Engineering a nanobody against a Planctomycetia transcriptional regulator

The starting design is a 119-residue nanobody set against a largely helical transcriptional regulator from Planctomycetia, or possibly one domain of it. All structures and binding effects described here are predicted by computation, not measured. Numbering is sequential along each chain.

Target: MTTFGKRLRELRKERDLSQKALAEKVAINFTYLSKIETERLDFAQFPSEELICKLASVLDTDKDELLILAKKIPAKIKERVFERPEVFAALADCDDKTLDSLISQIGKPHRKKLKTV

Starting nanobody: QVQLVESGGGLVQAGGSLRLSCTASGRISSSYNYAWFRQAPGKEREFLATVFTLNGRAYYMDSVKGRFTISRDKGKNTVYLQMDSLKPEDTAVYYCTAGKGFSREIDYWGQGTQVTVSS

Structure prediction before any mutation:
């Protein structure tokens, strides 16, 4: 699995943006962006969720992927954890085979794609 | 915009195999996850399989699990559906889809390719 810094650099290069151009678009210091991509930040100075969402927007990519790579849980998932903590406690004990089986039962198109019965 | 073009459909005898291909073009993101759906005449579209970019895991509906395999080639924006042990019930138009991240929303649909499985 790639890291947040490496993934950010890949996505920036896909858009043909320099570090300076990307830093300008999200209103941060160029040196700070360089340190993010090379993983040269001081202890616990990962970008905020707000900055990560701005980066994802400018790069036209999935903010949830970048959040996970940055060790942050997307807000919609956090809300469900608070609403249904017993479900997520159980999921945390599942092995990969069980998790794969559960996802196969749920399927990709969920209720919000099509109202059923 | 992203364009998805399916190919590889056709007529096959029950028990046979087909390999569908889907090529993505246009403004491609390496964040796209790909999936396959199908629609038989008079029925609603049915999700079949997806592969996630972040962890490389593939997921299948029970109706095709063990018979169908989704895969994605490296460096090309092409996804495949290998269909083995085909049954007449698999007769449908097969669609490739693309969506970003963990969203269950679909951003793009292909135009579809016909698969017909005869007895």
């Amino acid at each position: 699995m790639t890291t947040f810094g490496k993934r950010l650099r890949e996505l920036r290069k896909e858009r043909d943006l320099s570090q300076k151009a990307l830093a300008e678009k999200v209103a941060i210091n160029f040196t700070y962006l360089s340190k993010i991509e090379t993983e040269r930040l001081d202890f616990a100075q990962f970008p905020s969720e707000e900055l990560i969402c701005k980066l994802a927007s400018v790069l036209d990519t999935d903010k949830d992927e970048l959040l996970i790579l940055a060790k942050k849980i997307p807000a919609k998932i956090k809300e469900r954890v608070f609403e249904r903590p017993e479900v997520f406690a159980a999921l945390a004990d599942c092995d990969d085979k069980t998790l794969d089986s559960l996802i196969s039962q749920i399927g990709k198109p969920h209720r919000k794609k099509l109202k059923t019965v | 915009q992203v364009q998805l073009v399916e190919s590889g459909g056709g007529l096959v005898q029950a028990g046979g195999s087909l390999r569908l291909s889907c090529t993505a073009s246009g403004r491609i993101s390496s964040s796209y996850n790909y999936a396959w759906f199908r629609q038989a005449p008079g029925k609603e579209r049915e999700f079949l399989a997806t592969v996630f970019t972040l962890n490389g895991r593939a997921y299948y509906m029970d109706s095709v699990k063990g018979r169908f395999t989704i895969s994605r080639d490296k460096g090309k924006n092409t996804v495949y559906l290998q269909m083995d042990s085909l049954k007449p019930e698999d007769t449908a138009v097969y669609y490739c889809t693309a969506g970003k991240g963990f969203s269950r929303e679909i951003d793009y649909w292909g135009q579809g390719t016909q698969v017909t499985v005869s007895s």

In CDR1, Ser30 hydrogen-bonds to target Arg7 and Glu14, and Ser31 to target Arg7 and Thr61. In CDR2, Leu54 rests against target Met1, Glu65 and Leu69, Arg57 pairs with target Asp96, and Tyr59 lies on target Asp100 and Ile103. In CDR3, Lys100 forms a salt bridge with target Asp60, Phe102 covers target Asp64 and Ile68, and Arg104 hydrogen-bonds to the backbone of target Gly107 and Lys108. Framework Phe37 and Phe47 meet target Pro109. Each mutant is made from, and compared with, the best design so far, called the working design.

1. Binding after p.Ser30Asp/p.Lys100Asn/p.Arg104Gln is predicted to deteriorate sharply, and no reliable pose emerges. The changes remove the positive charges facing target Asp60 and the Gly107–Lys108 backbone, and put an acid beside target Glu14. Any of these could be responsible. The starting design stays.

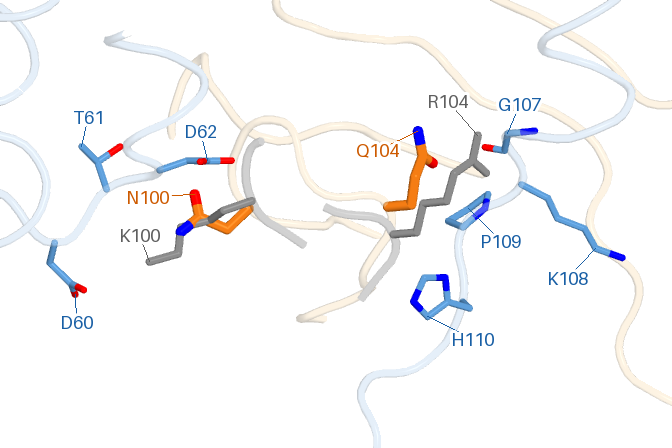
The p.Arg104Gln and p.Lys100Asn changes near target Asp60, Gly107 and Lys108, with old side chains gray, new ones orange and target residues blue. These views use one predicted model apiece and draw its polar contacts as dashes; only those that persist from model to model count as bonds in the text.

2. The p.Ser30Glu/p.Arg57Tyr form is expected to perform far worse than the working design and is dropped. The model cannot place it with confidence. Glu30 may be repelled by target Glu14, while Tyr57 cannot reproduce the salt bridge to target Asp96.

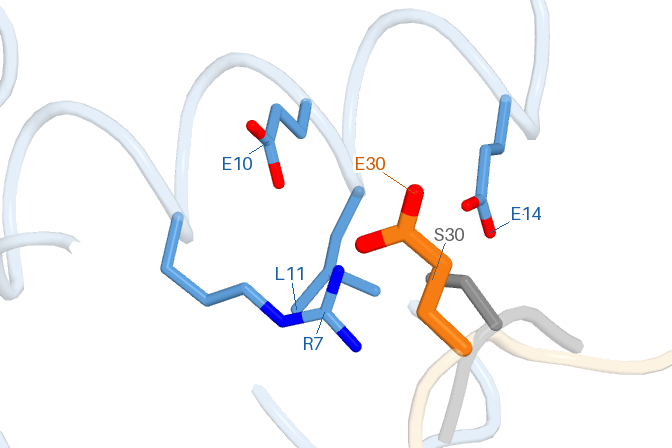
The p.Ser30Glu change, laid onto the earlier pose, with target Arg7, Glu10, Leu11 and Glu14.

3. The binder with p.Ala35Ile/p.Glu105Ala should, by prediction, bind about as avidly as the working design, which is retained. Binder position 35 makes no lasting target contact with either side chain. Ala105 gives up the contact Glu105 had with target Lys113, suggesting that it contributes little.

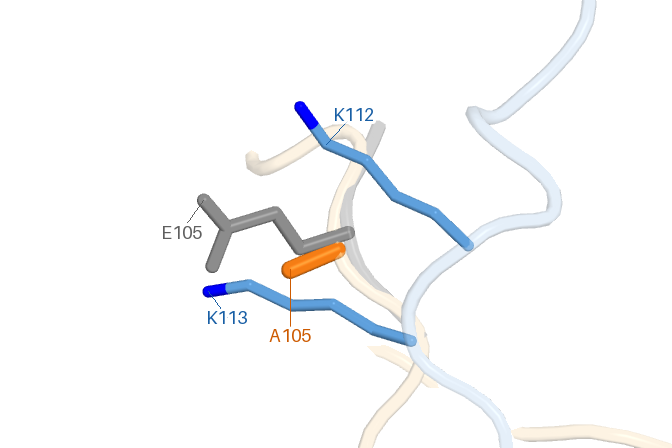
The p.Glu105Ala change beside target Lys112 and Lys113.

4. The p.Lys100Ile/p.Phe102Arg/p.Arg104Thr mutant looks like a much worse binder in the prediction and is discarded. With no dependable pose, only the old contacts offer clues. Ile100 cannot pair with target Asp60, Arg102 brings charge to target Ile68, and Thr104 is probably too short to reach the backbone that Arg104 held.

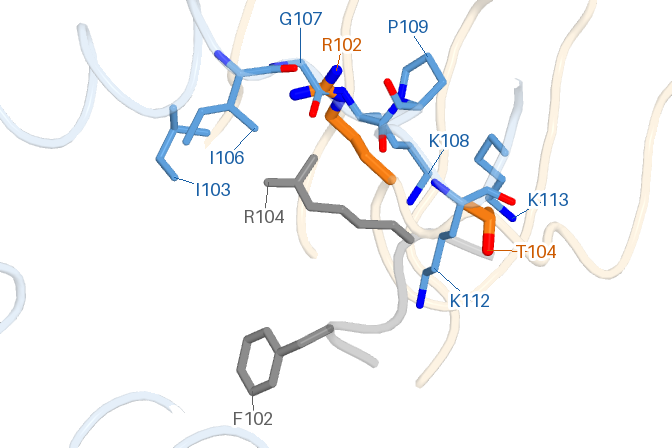
The p.Arg104Thr and p.Phe102Arg changes, laid onto the earlier pose, with target Ile103, Gly107, Lys108 and Pro109.

5. Predicted binding after p.Ser30Gly/p.Ser31Val/p.Thr50Tyr deteriorates, so the working design stands. Without the serine hydroxyls, Gly30 only brushes target Arg7 and Thr61, and Val31 has no steady partner. Tyr50, at a previously unengaged position, just reaches target Ile103. The pose shifts and binder Lys100 loses its salt bridge to target Asp60. New hydrogen bonds from binder Ser29 to target Arg7 and Glu14 apparently do not compensate.

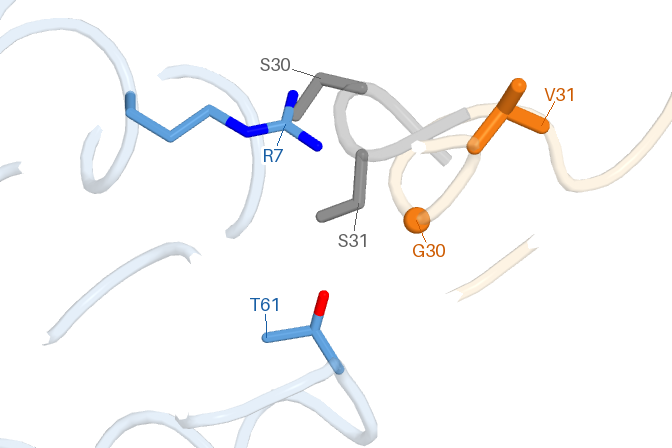
The p.Ser30Gly and p.Ser31Val changes near target Arg7 and Thr61, with the old binder laid onto the new pose.

6. In the model, the p.Ser29Asp/p.Ser31Asp/p.Lys100Asn form performs far worse than the working design, finds no convincing pose and is set aside. Ser29 lay lightly against target Glu14 and Asp60, and Ser31 bonded to target Thr61. Adding acids here while removing the Lys100 charge plausibly creates repulsion.

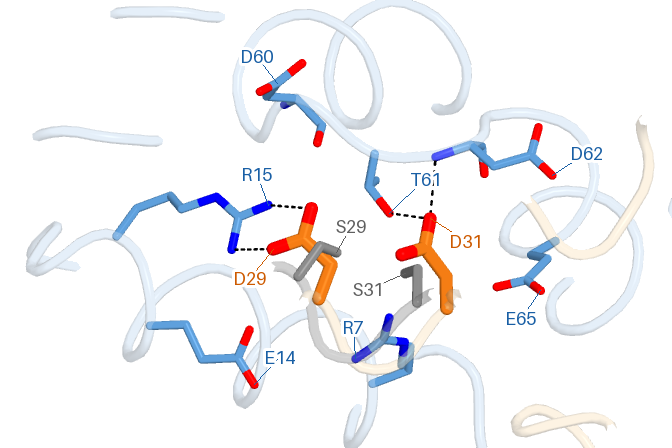
The p.Ser31Asp and p.Ser29Asp changes among target Arg7, Glu14, Arg15, Asp60 and Thr61.

7. The binder with p.Asn55Val/p.Ser103Lys is expected to bind as avidly as the working design and does not replace it. Neither original residue holds the target steadily. Val55 now grazes target Met1, and Lys103 grazes target Asp62 and His110. The pose moves and binder Arg57 parts from target Asp96, so that salt bridge may not be indispensable.

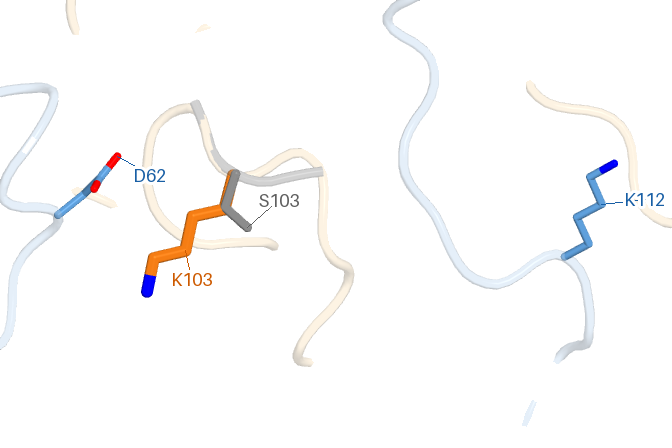
The p.Ser103Lys change with target Asp62 and Lys112.

8. The p.Ser31Gly/p.Arg104Gly mutant looks, computationally, like a far worse binder and is not kept. Its pose is uncertain. Glycine removes the side chains that bonded to target Arg7 and Thr61 on one side and target Gly107 and Lys108 on the other, and may also loosen both binder loops.

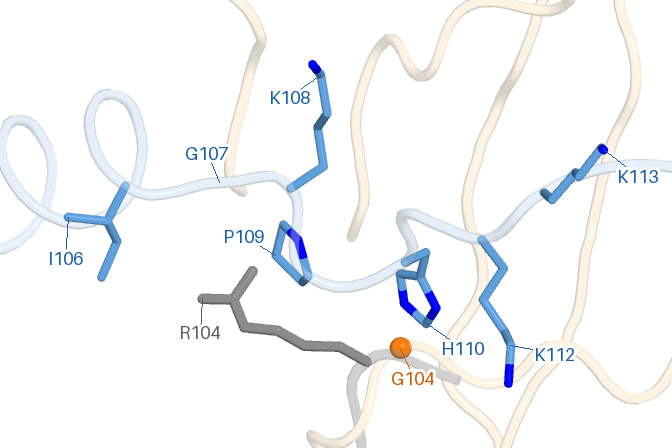
The p.Arg104Gly change beside target Gly107, Lys108, Pro109 and His110.

9. Modelled binding after p.Leu54Phe/p.Ile106Val remains comparable, and the working design is unchanged. Phe54 keeps the leucine's contacts with target Met1, Glu65 and Leu69 and extends to target Ile68. Val106 loses a marginal contact with target Lys113. Binder position 54 seems to accept a larger hydrophobic group without clear benefit.

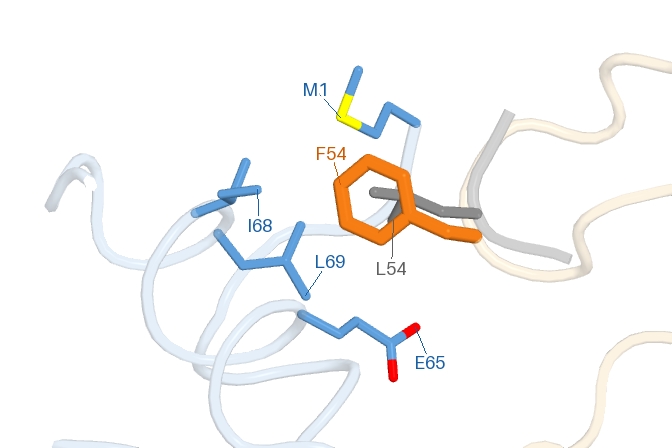
The p.Leu54Phe change against target Met1, Glu65, Ile68 and Leu69.

10. The p.Tyr59Phe/p.Phe102Tyr form is predicted to perform worse than the working design and is rejected. Phe59 keeps target Ile103 but loses target Asp100. Tyr102 stays on target Ile68, trades target Asp64 for Glu65, and bonds through its backbone to target Asp62. Binder Leu54 also leaves target Met1. These modest rearrangements do not reveal which change is costly.

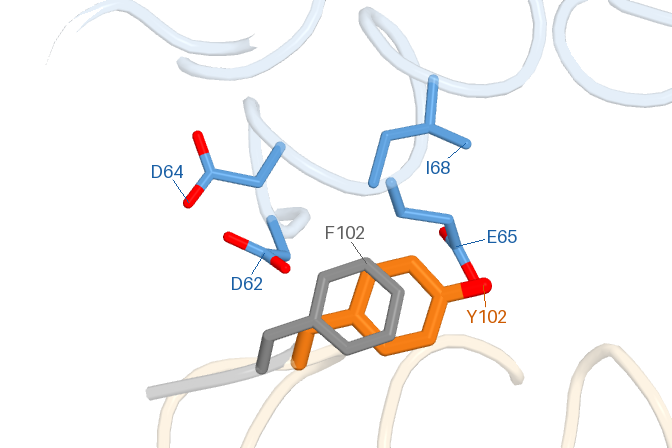
The p.Phe102Tyr change among target Asp62, Asp64, Glu65 and Ile68.

11. The binder with p.Ile28Thr/p.Ser30Leu/p.Leu54Val should bind more avidly, according to the model, and becomes the working design. Leu30 replaces the serine's side-chain hydrogen bonds with packing against target Glu10 and Glu14, while its backbone bonds to target Arg7 and Glu14. Thr28, like the isoleucine, makes only light contact, and Val54 settles on target Ile68 and Leu69. Binder Ser29 gains bonds to target Glu14, and binder Ser31 to the target Asp60 backbone. A better-seated CDR1 is a plausible cause, though no change is tested alone.

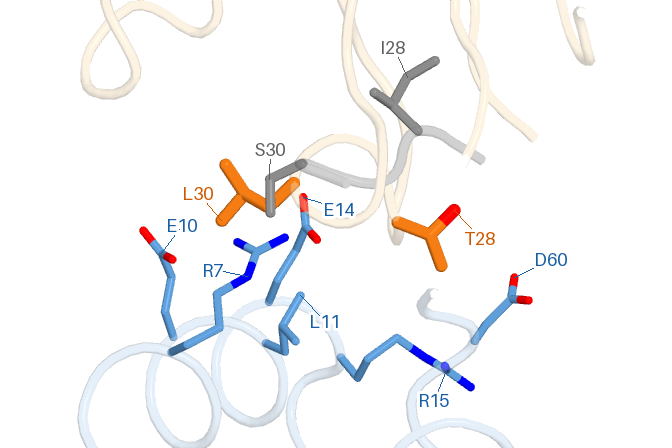
The p.Ser30Leu and p.Ile28Thr changes with target Arg7, Glu10, Glu14, Arg15 and Asp60.

12. The p.Leu30Phe/p.Ser31Asn/p.Tyr59Asp mutant looks like a much worse binder in the model, lacks a trustworthy pose and is abandoned. Phe30 and Asn31 may crowd the places their predecessors filled at target Glu14 and Thr61. Asp59 puts a charge where an aromatic ring covered target Ile103.

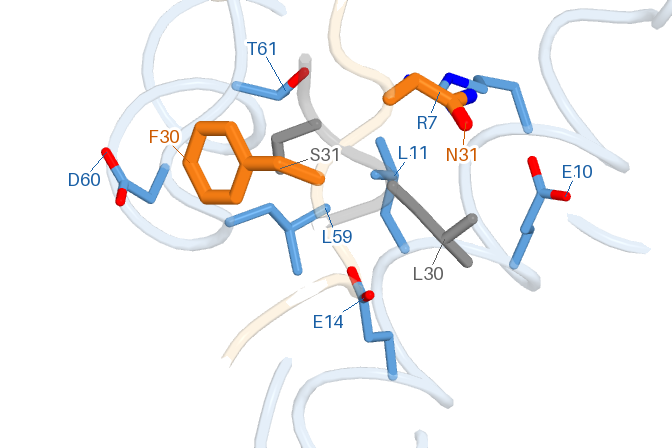
The p.Leu30Phe and p.Ser31Asn changes, laid onto the earlier pose, with target Glu10, Glu14, Asp60 and Thr61.

13. Computed binding after p.Ser31Asp/p.Arg57Lys/p.Gly101Pro deteriorates greatly, with no secure pose, and the working design remains. Asp31 would be a poor partner for acidic target Asp60. Pro101 could distort CDR3 where glycine skimmed target Asp62 and Glu65. Lys57 preserves the charge facing target Asp96, but its effect cannot be separated.

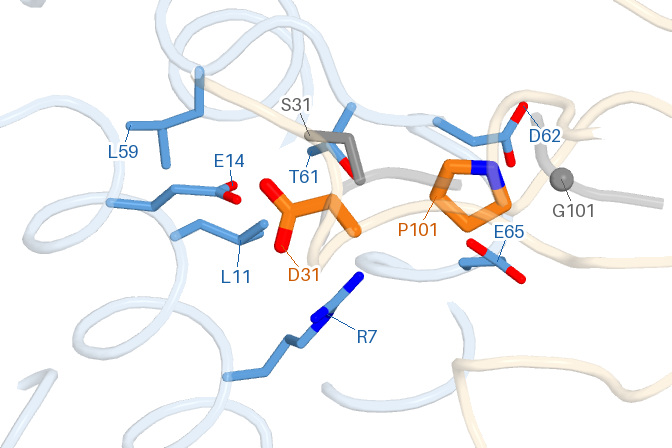
The p.Ser31Asp and p.Gly101Pro changes, laid onto the earlier pose, with target Thr61, Asp62 and Glu65.

14. The p.Arg57Tyr/p.Phe102Lys form is expected to perform far worse than the working design and is passed over. It cannot be positioned reliably. Tyr57 forfeits the pairing with target Asp96. Lys102 might seem suited to target Asp64 and Glu65, but the phenylalanine also covered target Ile68, and that nonpolar contact may matter more.

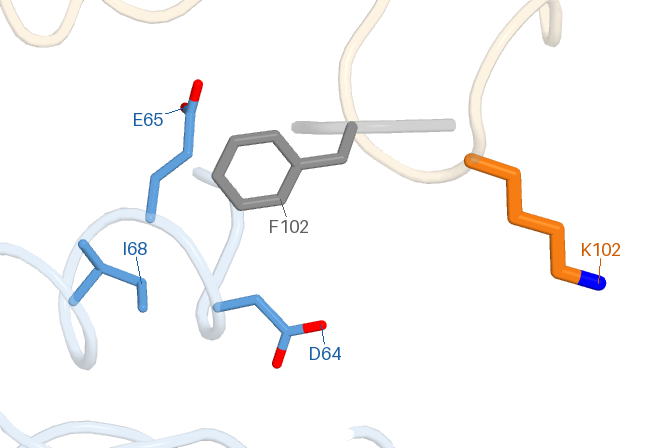
The p.Phe102Lys change, laid onto the earlier pose, with target Asp64, Glu65 and Ile68.

15. The binder with p.Ser29Val/p.Asn55Val is predicted to bind more avidly and becomes the working design. Val29 loses the serine's side-chain bond to target Glu14 but keeps the backbone bond. Val55, like the asparagine, scarcely reaches target Met1. Elsewhere, binder Val54 trades target Ile68 for Glu65, and binder Glu105 meets target Lys112. The contacts offer no clear explanation for the gain.

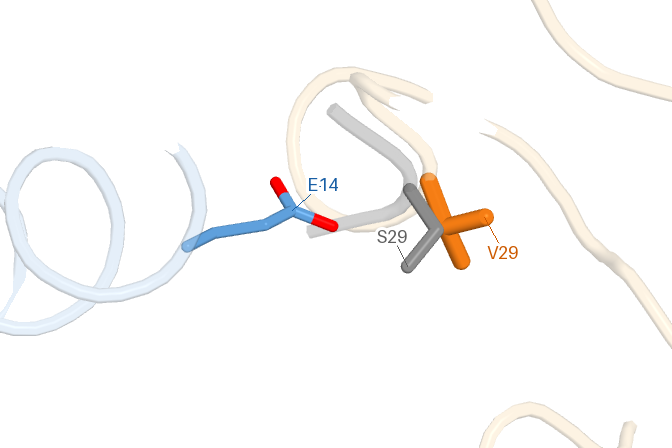
The p.Ser29Val change beside target Glu14.

16. The p.Thr53Tyr/p.Tyr59Leu/p.Lys100Arg mutant looks like a better binder in the prediction and is carried forward. Where threonine had no steady partner, Tyr53 lies against target Arg7 and Glu10 and hydrogen-bonds to the latter. Arg100 keeps the lysine's salt bridge and backbone bond to target Asp60 and adds packing there. Leu59 retains target Ile103 but loses a bond to target Ser104, which binder Met61 now contacts. The added surface at binder positions 53 and 100 may account for the improvement.

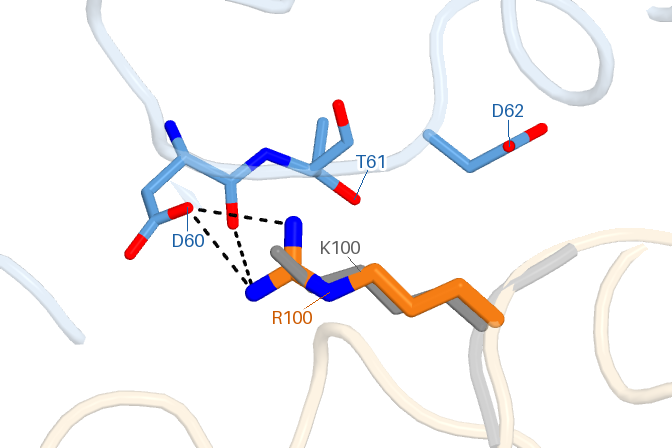
The p.Lys100Arg change with target Asp60, Thr61 and Asp62.

17. Binding after p.Leu30Ser/p.Ser31Arg is predicted to deteriorate steeply, and neither change is kept. Ser30 regains a side-chain bond to target Glu14 but loses the leucine's packing. Arg31 forms salt bridges with target Glu14 and Asp60, yet approaches the like charge of target Arg15, to which the serine had bonded. Binder Thr28, Arg100 and Arg104 all lose packing contacts. The new salt bridges seem not to repay a poorer fit.

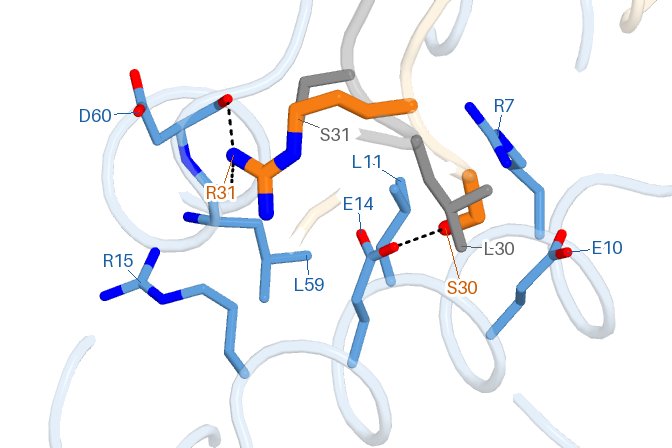
The p.Ser31Arg and p.Leu30Ser changes among target Glu10, Glu14, Arg15 and Asp60.

18. The p.Leu30Asn/p.Val54Glu/p.Asp107Asn form performs far worse than the working design in the model and is discarded. Asn30 keeps the leucine's contacts and adds a bond to target Glu14. Glu54 pairs with target Arg7, but sits near the like charge of target Glu10 and loses target Leu69. Binder Tyr53 loses its packing on target Arg7 and its bond to target Glu10. Asn107 abandons the aspartate's salt bridges to target Lys112 and Lys115. The changes at binder positions 54 and 107 are the likelier causes.

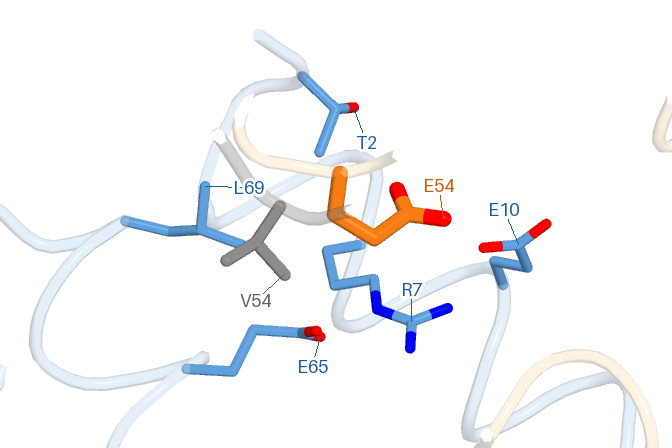
The p.Val54Glu change with target Thr2, Arg7, Glu10, Glu65 and Leu69.

The best design overall is mutant 16, which carries p.Ile28Thr/p.Ser29Val/p.Ser30Leu/p.Thr53Tyr/p.Leu54Val/p.Asn55Val/p.Tyr59Leu/p.Lys100Arg. It is predicted to bind far better than the starting design, and its interface is modelled with confidence.

Final nanobody: QVQLVESGGGLVQAGGSLRLSCTASGRTVLSYNYAWFRQAPGKEREFLATVFYVVGRALYMDSVKGRFTISRDKGKNTVYLQMDSLKPEDTAVYYCTAGRGFSREIDYWGQGTQVTVSS

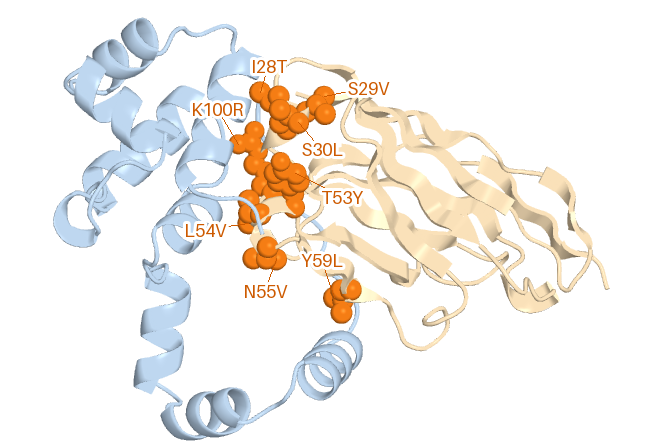
The final complex, with the target pale blue, the binder pale orange and side chains that differ from the start as orange spheres.

The predictions favor a binder whose CDR1 backbone bonds to target Arg7 and Glu14, with Leu30 lying across target Glu10 and Glu14 and a small Ser31 fitted against target Arg15, Asp60 and Thr61. In CDR2 they favor Tyr53 on target Arg7 and Glu10, a hydrophobic residue at position 54 against target Leu69, Arg57 opposite target Asp96, and Leu59 on target Ile103. In CDR3 they favor a long basic side chain at position 100 for target Asp60, Phe102 over target Ile68, Arg104 along target Gly107 to His110, and Asp107 facing target Lys112 and Lys115. Framework Phe37 and Phe47 complete the interface at target Pro109.

The predictions disfavor acids at binder positions 29 to 31, charge at 54, 59 or 102, loss of the positive charge at 100, and each replacement tried for Ser31, Arg57 or Arg104. Because every mutant combines changes, these preferences are inferences from groups. Taken together, they favor close packing around existing polar contacts over extra salt bridges that disturb the fit.